User: The target is a helix-turn-helix domain-containing protein from Actinomycetes: MSTQVAEMWIPTTETFAARLALIRWRMGWNMKEAALACGFPQQVWRGWELHNRSPRHFAEIAQQISERTGVDDYWIMTGKQNAPRPDGPEGIHDGVRPKGFEPPTF

The starting nanobody, numbered sequentially like the target, is: QVQLQESGGGLVEAGGSLRLSCLGSGLTFSKTSFGWFRQAPGKEREFVASISWNGGSTNYADSVKGRFTISRDNAKNTVYLQMSSLKPEDTAVYYCAGLPSLYSIVWGQGTQVTVSS

The two are predicted to dock like this:
């Protein structure tokens, strides 16, 4: 987290910038490390987080972040989770699946 | 059921020290990032400090740098905020927050810290 964002930061899923901050908090990354890990220039990543800039190719950028972090790209784009899957999907801490609600049973 | 319970708040004189604790239950503590936040009367909740799940990244608000230290003890399922050189403007309700998953931001109920001059 940058020092300026940290002074005003309250965790939320409401904006793309806020979701990037949650990813960094989960991964233990600063902005340079996150940008490098996800394959973007640091100044582009900083624009997303600090200036709340929207990416021009949002779905493609979300997919790239998803591939590098294991975070679901639907959540990256929207802040919302997909429906749980039968094998107990988890969020970012174990990779590829959203963190777990119990699957529905009928 | 994920729960966070803060403790250690109280009344302390300016220049004094206090350690807050946040006990986590119902979560995989070693995979959870945590933070401390505070809310003074009539003000919005503000960030104080954060710690990553692996303990490798900590961040502090500029107003508390050099005076407060966040730490974690995974064996005790507890996050700490060591506060020193306390000032009256540190008076607030202090909240622990945890990120057990990206879908779930969990908040404690808060503990009052009052710093008298």
């Amino acid at each position: 987290m940058s020092t300026q964002v940290a002074e005003m930061w309250i965790p939320t899923t409401e904006t793309f910038a806020a979701r990037l901050a949650l990813i960094r908090w989960r991964m233990g990354w600063n902005m340079k490390e996150a940008a490098l890990a996800c394959g973007f220039p640091q100044q582009v990543w900083r624009g997303w987080e600090l200036h709340n800039r929207s990416p021009r190719h949002f779905a493609e950028i979300a997919q790239q972040i998803s591939e590098r972090t294991g975070v679901d790209d639907y959540w990256i784009m929207t802040g919302k989770q997909n429906a749980p899957r039968p094998d107990g999907p988890e969020g970012i801490h174990d990779g590829v699946r959203p963190k777990g609600f119990e699957p529905p049973t009928f | 059921q994920v729960q966070l319970q803060e403790s250690g708040g109280g009344l302390v004189e300016a220049g004094g020290s206090l350690r807050l604790s946040c006990l986590g239950s119902g979560l995989t503590f070693s995979k959870t990032s945590f933070g401390w936040f505070r809310q003074a009367p009539g003000k919005e909740r503000e960030f104080v400090a954060s710690i990553s799940w692996n303990g490798g990244s900590t961040n502090y608000a500029d107003s508390v740098k050099g005076r407060f230290t966040i730490s974690r003890d995974n064996a005790k399922n507890t996050v700490y905020l060591q506060m020193s050189s306390l000032k009256p403007e540190d008076t607030a309700v202090y909240y622990c927050a945890g990120l057990p998953s990206l879908y779930s931001i969990v908040w404690g109920q808060g503990t009052q810290v009052t710093v008298s001059s």

All structures and effects discussed here are computed predictions, untested by experiment. What does the nanobody mutation S104H do?

Model: Predicted affinity is essentially unchanged. Neither serine nor histidine at this CDR3 position makes lasting contact with the target, so the starting nanobody remains the working design.

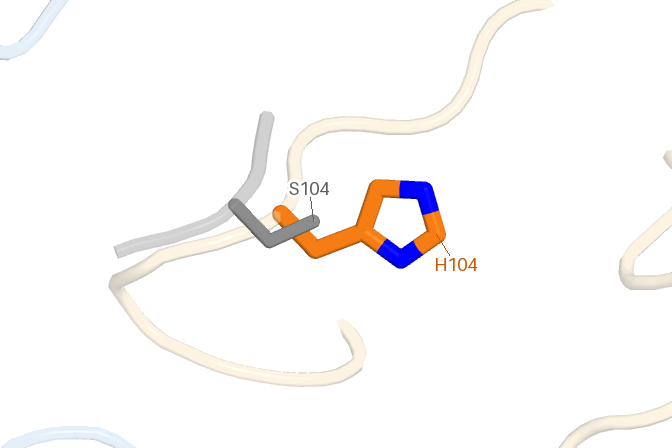
S104H, with the old side chain gray and the new orange; target residues, blue in other close-ups, are too distant to appear. Only one of the repeated predictions is pictured each time, with dashes for its possible hydrogen bonds; some don't hold up in repeat predictions, and the text doesn't count them.

User: What about N59V?

Model: It is expected to make little difference and is not kept. In CDR2, N59 only grazes target M1, and valine finds no steady partner. The pose shifts, and binder P100 loses its backbone hydrogen bond to target R26, apparently at little cost.

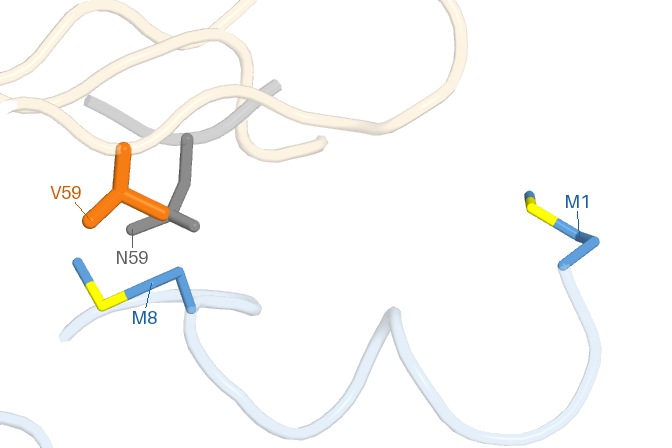
N59V with target M1 and M8.

User: And G35H, S52A and L102N together?

Model: Predicted affinity falls sharply, and the variant cannot be placed reliably. G35 and S52 originally brush target W25, while L102 in CDR3 rests against target L22, I23, V71 and W75. Polar asparagine may suit that hydrophobic patch poorly, and histidine may crowd the interface, but their effects are not separated.

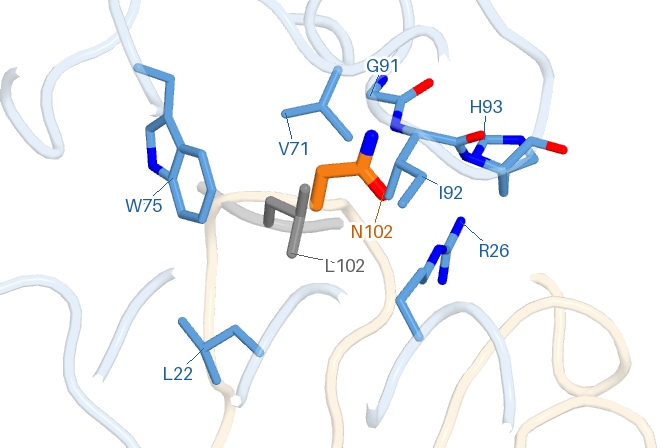
L102N laid onto the earlier pose, with target L22, V71 and W75.

User: How do P100Y and Y103F fare?

Model: This variant is a poorer predicted binder. Y100 gives up proline's backbone hydrogen bond to target R26, while F103 keeps tyrosine's contacts with target W75 and Q81 and adds D94. The same bond disappears harmlessly with N59V, so the contacts do not clearly explain the loss.

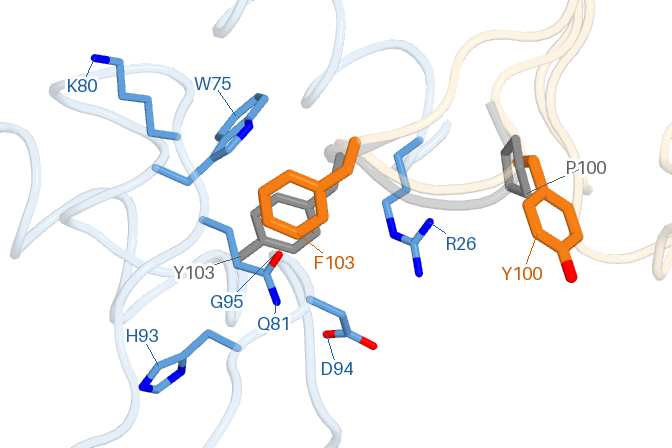
P100Y and Y103F with target R26, W75, Q81 and D94.

User: What happens with S33A?

Model: It is expected to help, and it enters the working design. This CDR1 residue loses its hydrogen bond to the backbone of target W25 but still lies against that tryptophan. Binder W53 now packs against target R26 with a backbone-to-backbone hydrogen bond, and binder L102 gains a backbone bond to target W75. Removing the hydroxyl plausibly lets the loops settle more favorably.

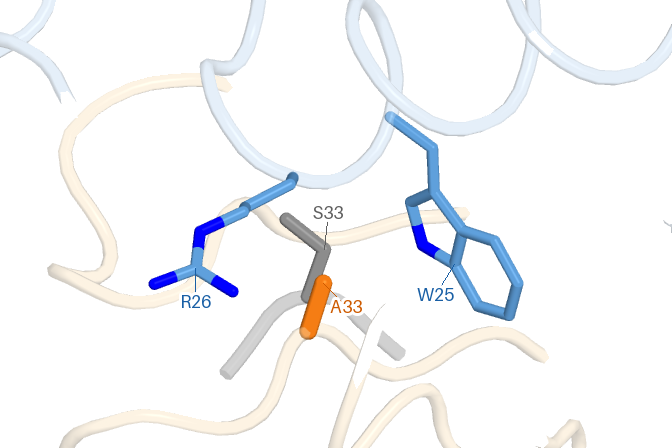
S33A with target W25 and R26.

User: What about K31E, A33S and L102V?

Model: Predicted affinity holds level, so the working design stays. E31 makes a backbone hydrogen bond to target R26, which K31 only skims, and S33 recovers its bond to target W25. V102 trades target L22 and the backbone bond to W75 for contacts with I23 and R26. Undoing S33A may cancel a benefit from the other mutations.

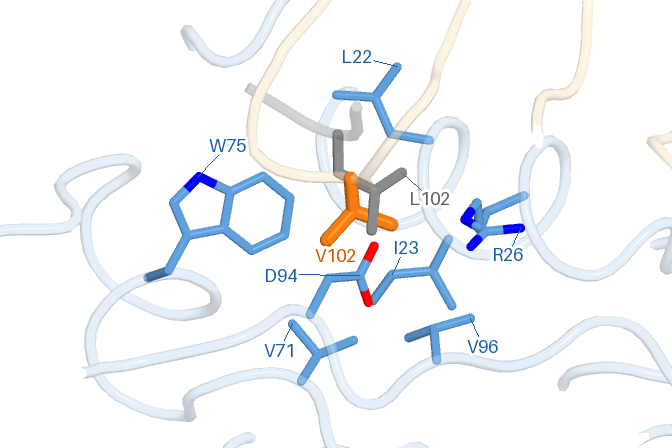
L102V with target L22, I23, R26, V71 and W75.

User: And A33R with W53R?

Model: That is a large predicted loss, with no dependable pose. In the working design, A33 sits against target W25 and W53 against target R26. Long, positively charged side chains could crowd this spot and repel the target's arginine.

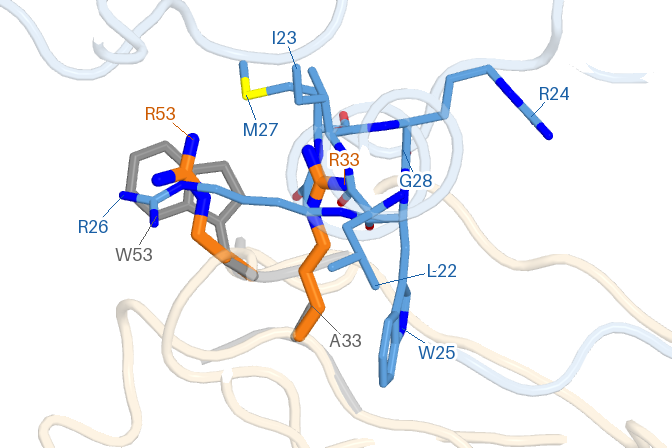
A33R and W53R laid onto the earlier pose, with target W25, R26 and M27.

User: What do A33Y and Y103H do?

Model: They are expected to hurt badly, and the binding geometry becomes uncertain. Tyrosine may be too large for alanine's place beside target W25. Histidine offers less surface than Y103, which meets target W75, K80 and Q81. Either mutation could be responsible.

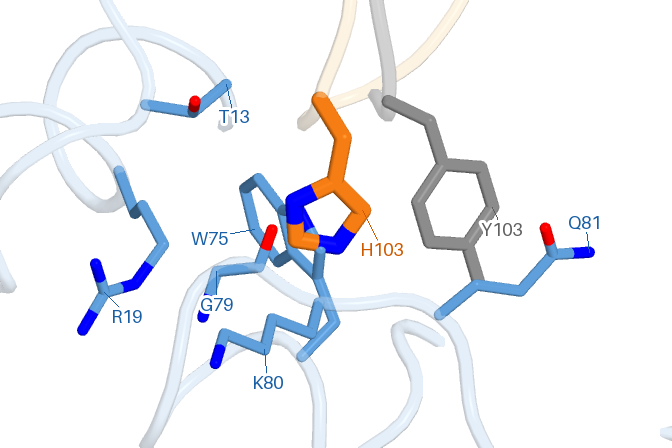
Y103H laid onto the earlier pose, with target W75, K80 and Q81.

User: How about S50Y and I105N?

Model: The variant is predicted to bind far more weakly, without a trustworthy pose. S50 in CDR2 lies at the edge of target W25, where tyrosine may not fit. I105 in CDR3 covers target P11, T12 and L22, a largely nonpolar surface that asparagine probably matches poorly.

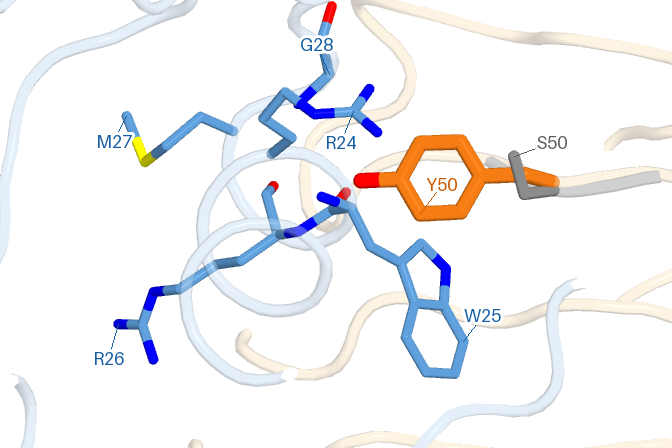
S50Y laid onto the earlier pose, with target W25, R26 and G28.

User: What about L102V with S104H?

Model: Predicted affinity rises, and both join S33A in the working design. V102 keeps leucine's packing with target L22, V71 and W75 and adds I23 and R26, though the backbone bond to W75 goes. Binder K31 and A33 also engage target R26, and binder S50 closes onto target W25. H104 still has no steady partner and is neutral alone in the starting design, so the compact valine is the likelier contributor, although no variant isolates it.

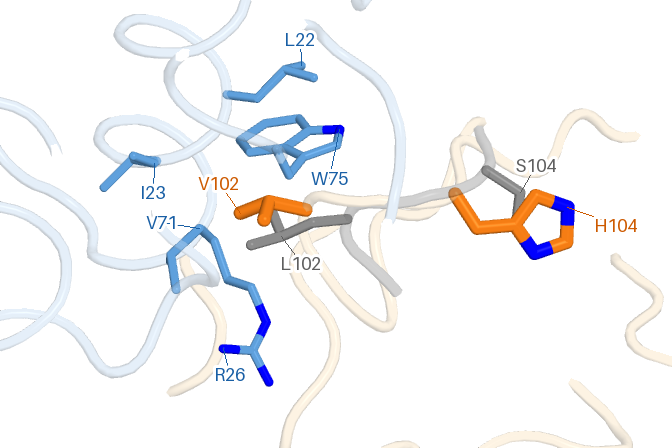
L102V and S104H with target L22, I23, R26, V71 and W75.

User: And W53S, V102I and I105E?

Model: This is a much poorer predicted binder, whose placement is unresolved. Serine removes the tryptophan lying against target R26 and M27, and isoleucine enlarges the residue facing target I23 and W75. Glutamate puts a charge where I105 meets target P11 and L22, a plausible but unproven cause.

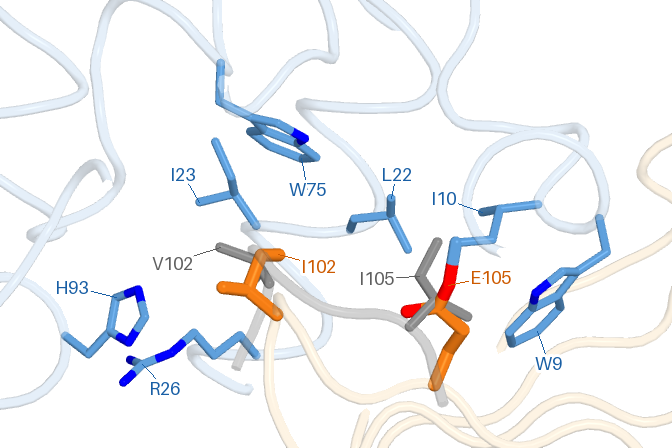
V102I and I105E with target W9, I10, L22, I23 and W75.

User: What comes of S52K and S101R?

Model: Predicted affinity drops steeply. S52 lightly touches target W25 through G28, whereas lysine presses against M27 and G28. Position 101 only grazes target R26 either way. Binder A33, F37 and S50 lose packing with target R26, I10 and W25, respectively. Bulk at 52 may disturb the fit, and added positive charge near the target's arginine may contribute.

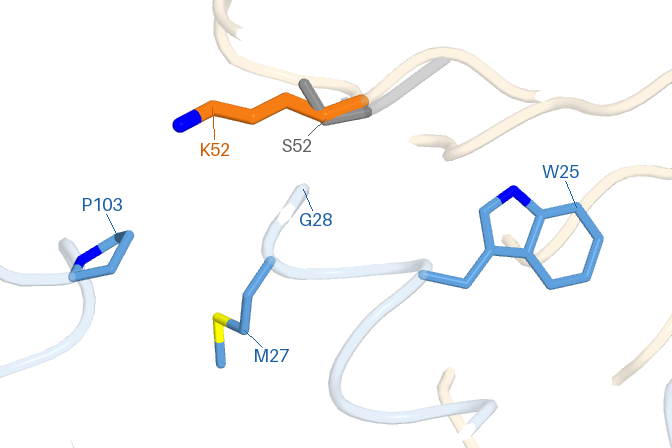
S52K, with the old binder laid onto the new pose, near target W25, M27 and G28.

User: How do F34I, Y103D and I105P fare?

Model: They bring a large predicted loss and leave no credible pose. Beforehand, F34 makes a backbone hydrogen bond to target W25, and Y103 lies against target V71, D72, W75 and Q81, bonding to D72's backbone. Aspartate removes that aromatic surface, while proline may distort CDR3 where I105 meets target P11. The blame cannot be divided.

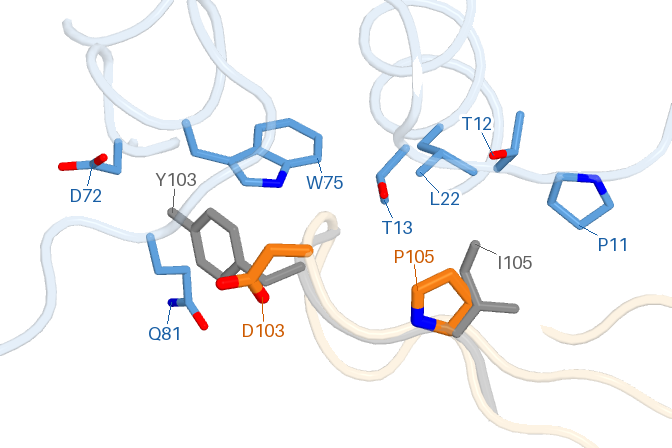
Y103D and I105P laid onto the earlier pose, with target P11, L22, D72 and W75.

User: What about F34M, S52I and Y103V?

Model: The combination is expected to hurt greatly. M34 keeps the backbone bond to target W25, and I52 leans on target M27, but V103 loses tyrosine's hold on target V71 and D72. The pose shifts, and binder K31 and W53 lose backbone bonds to target R26. Shortening 103 and enlarging 52 are both plausible causes.

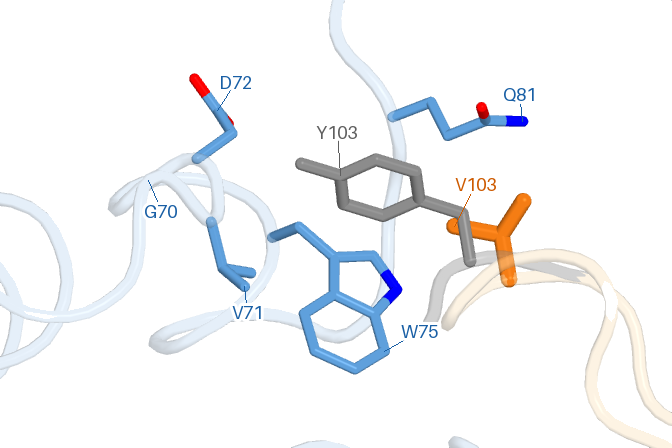
Y103V with target V71, D72, W75 and Q81.

User: What does N54L do?

Model: Predicted binding is about the same, so it is not kept. In CDR2, N54 has no stable contact, whereas leucine forms a backbone-to-backbone bond with target R26 and touches target M27 and F106. Extra contacts do not guarantee a predicted gain.

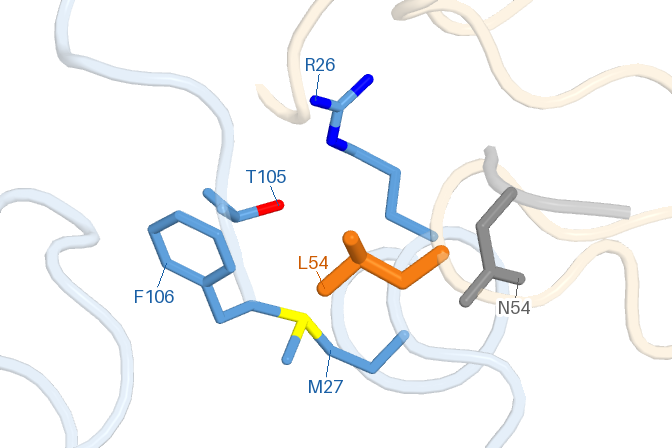
N54L with target R26, M27 and F106.

User: And S50G with I105M?

Model: This variant is predicted to bind more weakly. Glycine gives up most of serine's contact with target W25. M105 keeps target P11 but exchanges T12 and L22 for W25, and the pose moves. Hydrophobicity alone may not suffice at 105, though S50G could also explain the result.

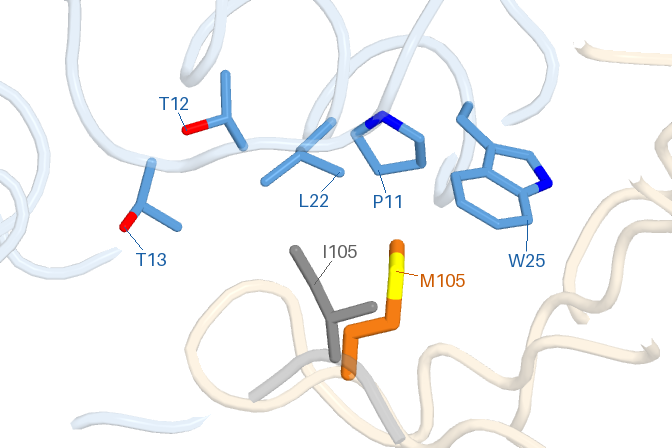
I105M with target P11, T12, L22 and W25.

User: How about W53G, N54Q and S101T?

Model: The variant is predicted to bind more tightly and becomes the working design. G53 loses tryptophan's packing, but its backbone now bonds to that of target W25 as well as R26. Q54, unlike asparagine, bonds backbone to backbone with target R26 and rests on M27. T101, like serine, only brushes target R26. The pose shifts, and binder I51 gains a backbone bond to target W25. Glycine's flexibility may let CDR2 follow the target's main chain more closely, but no mutation can be credited alone.

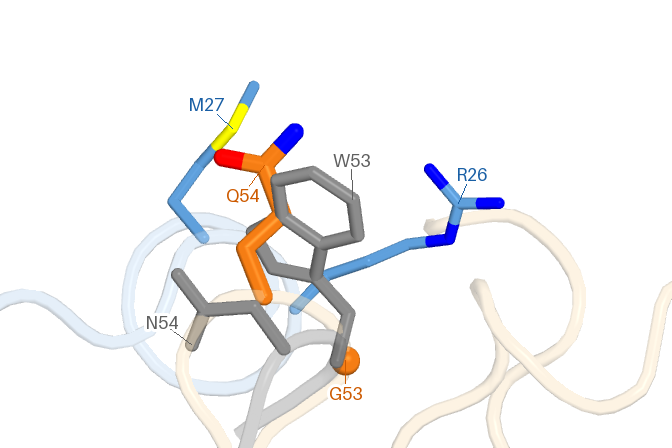
W53G and N54Q with target R26 and M27.

User: Which design is best overall?

Model: The one carrying S33A, W53G, N54Q, S101T, L102V and S104H is a far better predicted binder than the start, with a confidently modelled interface: QVQLQESGGGLVEAGGSLRLSCLGSGLTFSKTAFGWFRQAPGKEREFVASISGQGGSTNYADSVKGRFTISRDNAKNTVYLQMSSLKPEDTAVYYCAGLPTVYHIVWGQGTQVTVSS

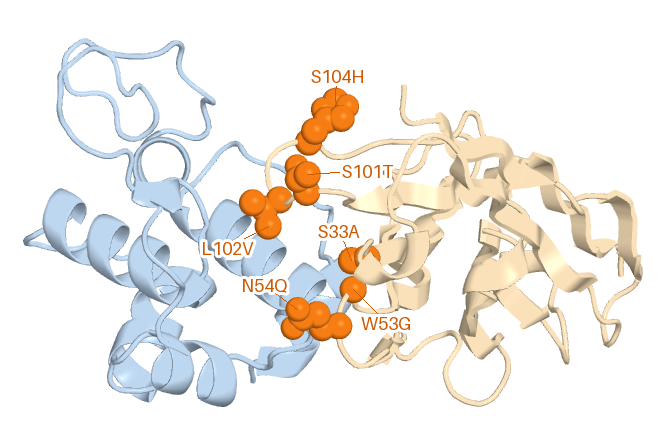
The final complex, with the target pale blue, the binder pale orange and side chains that differ from the start as orange spheres.

User: What does this target want from a binder?

Model: The predictions favor backbone hydrogen bonds around target W25 and R26, made by binder positions 31, 34, 51, 53, 54, 99 and 100. Small residues seem to suit this close approach: alanine at 33, serines at 50 and 52, and glycine at 53 alongside Q54.

They also favor well-fitted hydrophobic side chains in CDR3: L99 against target L22 and W25, V102 against I23, V71 and W75, Y103 reaching D72 and W75, and I105 covering P11, T12 and L22. Framework F37, R45, F47 and W107 contact the target's W9 to P11 loop, though no variant tests them.

They disfavor bulk at 33, 50 or 52, added positive charge near target R26, polar replacements at 102 or 105, and giving up the tyrosine at 103. These cautions are inferences, since each comes from variants with several mutations.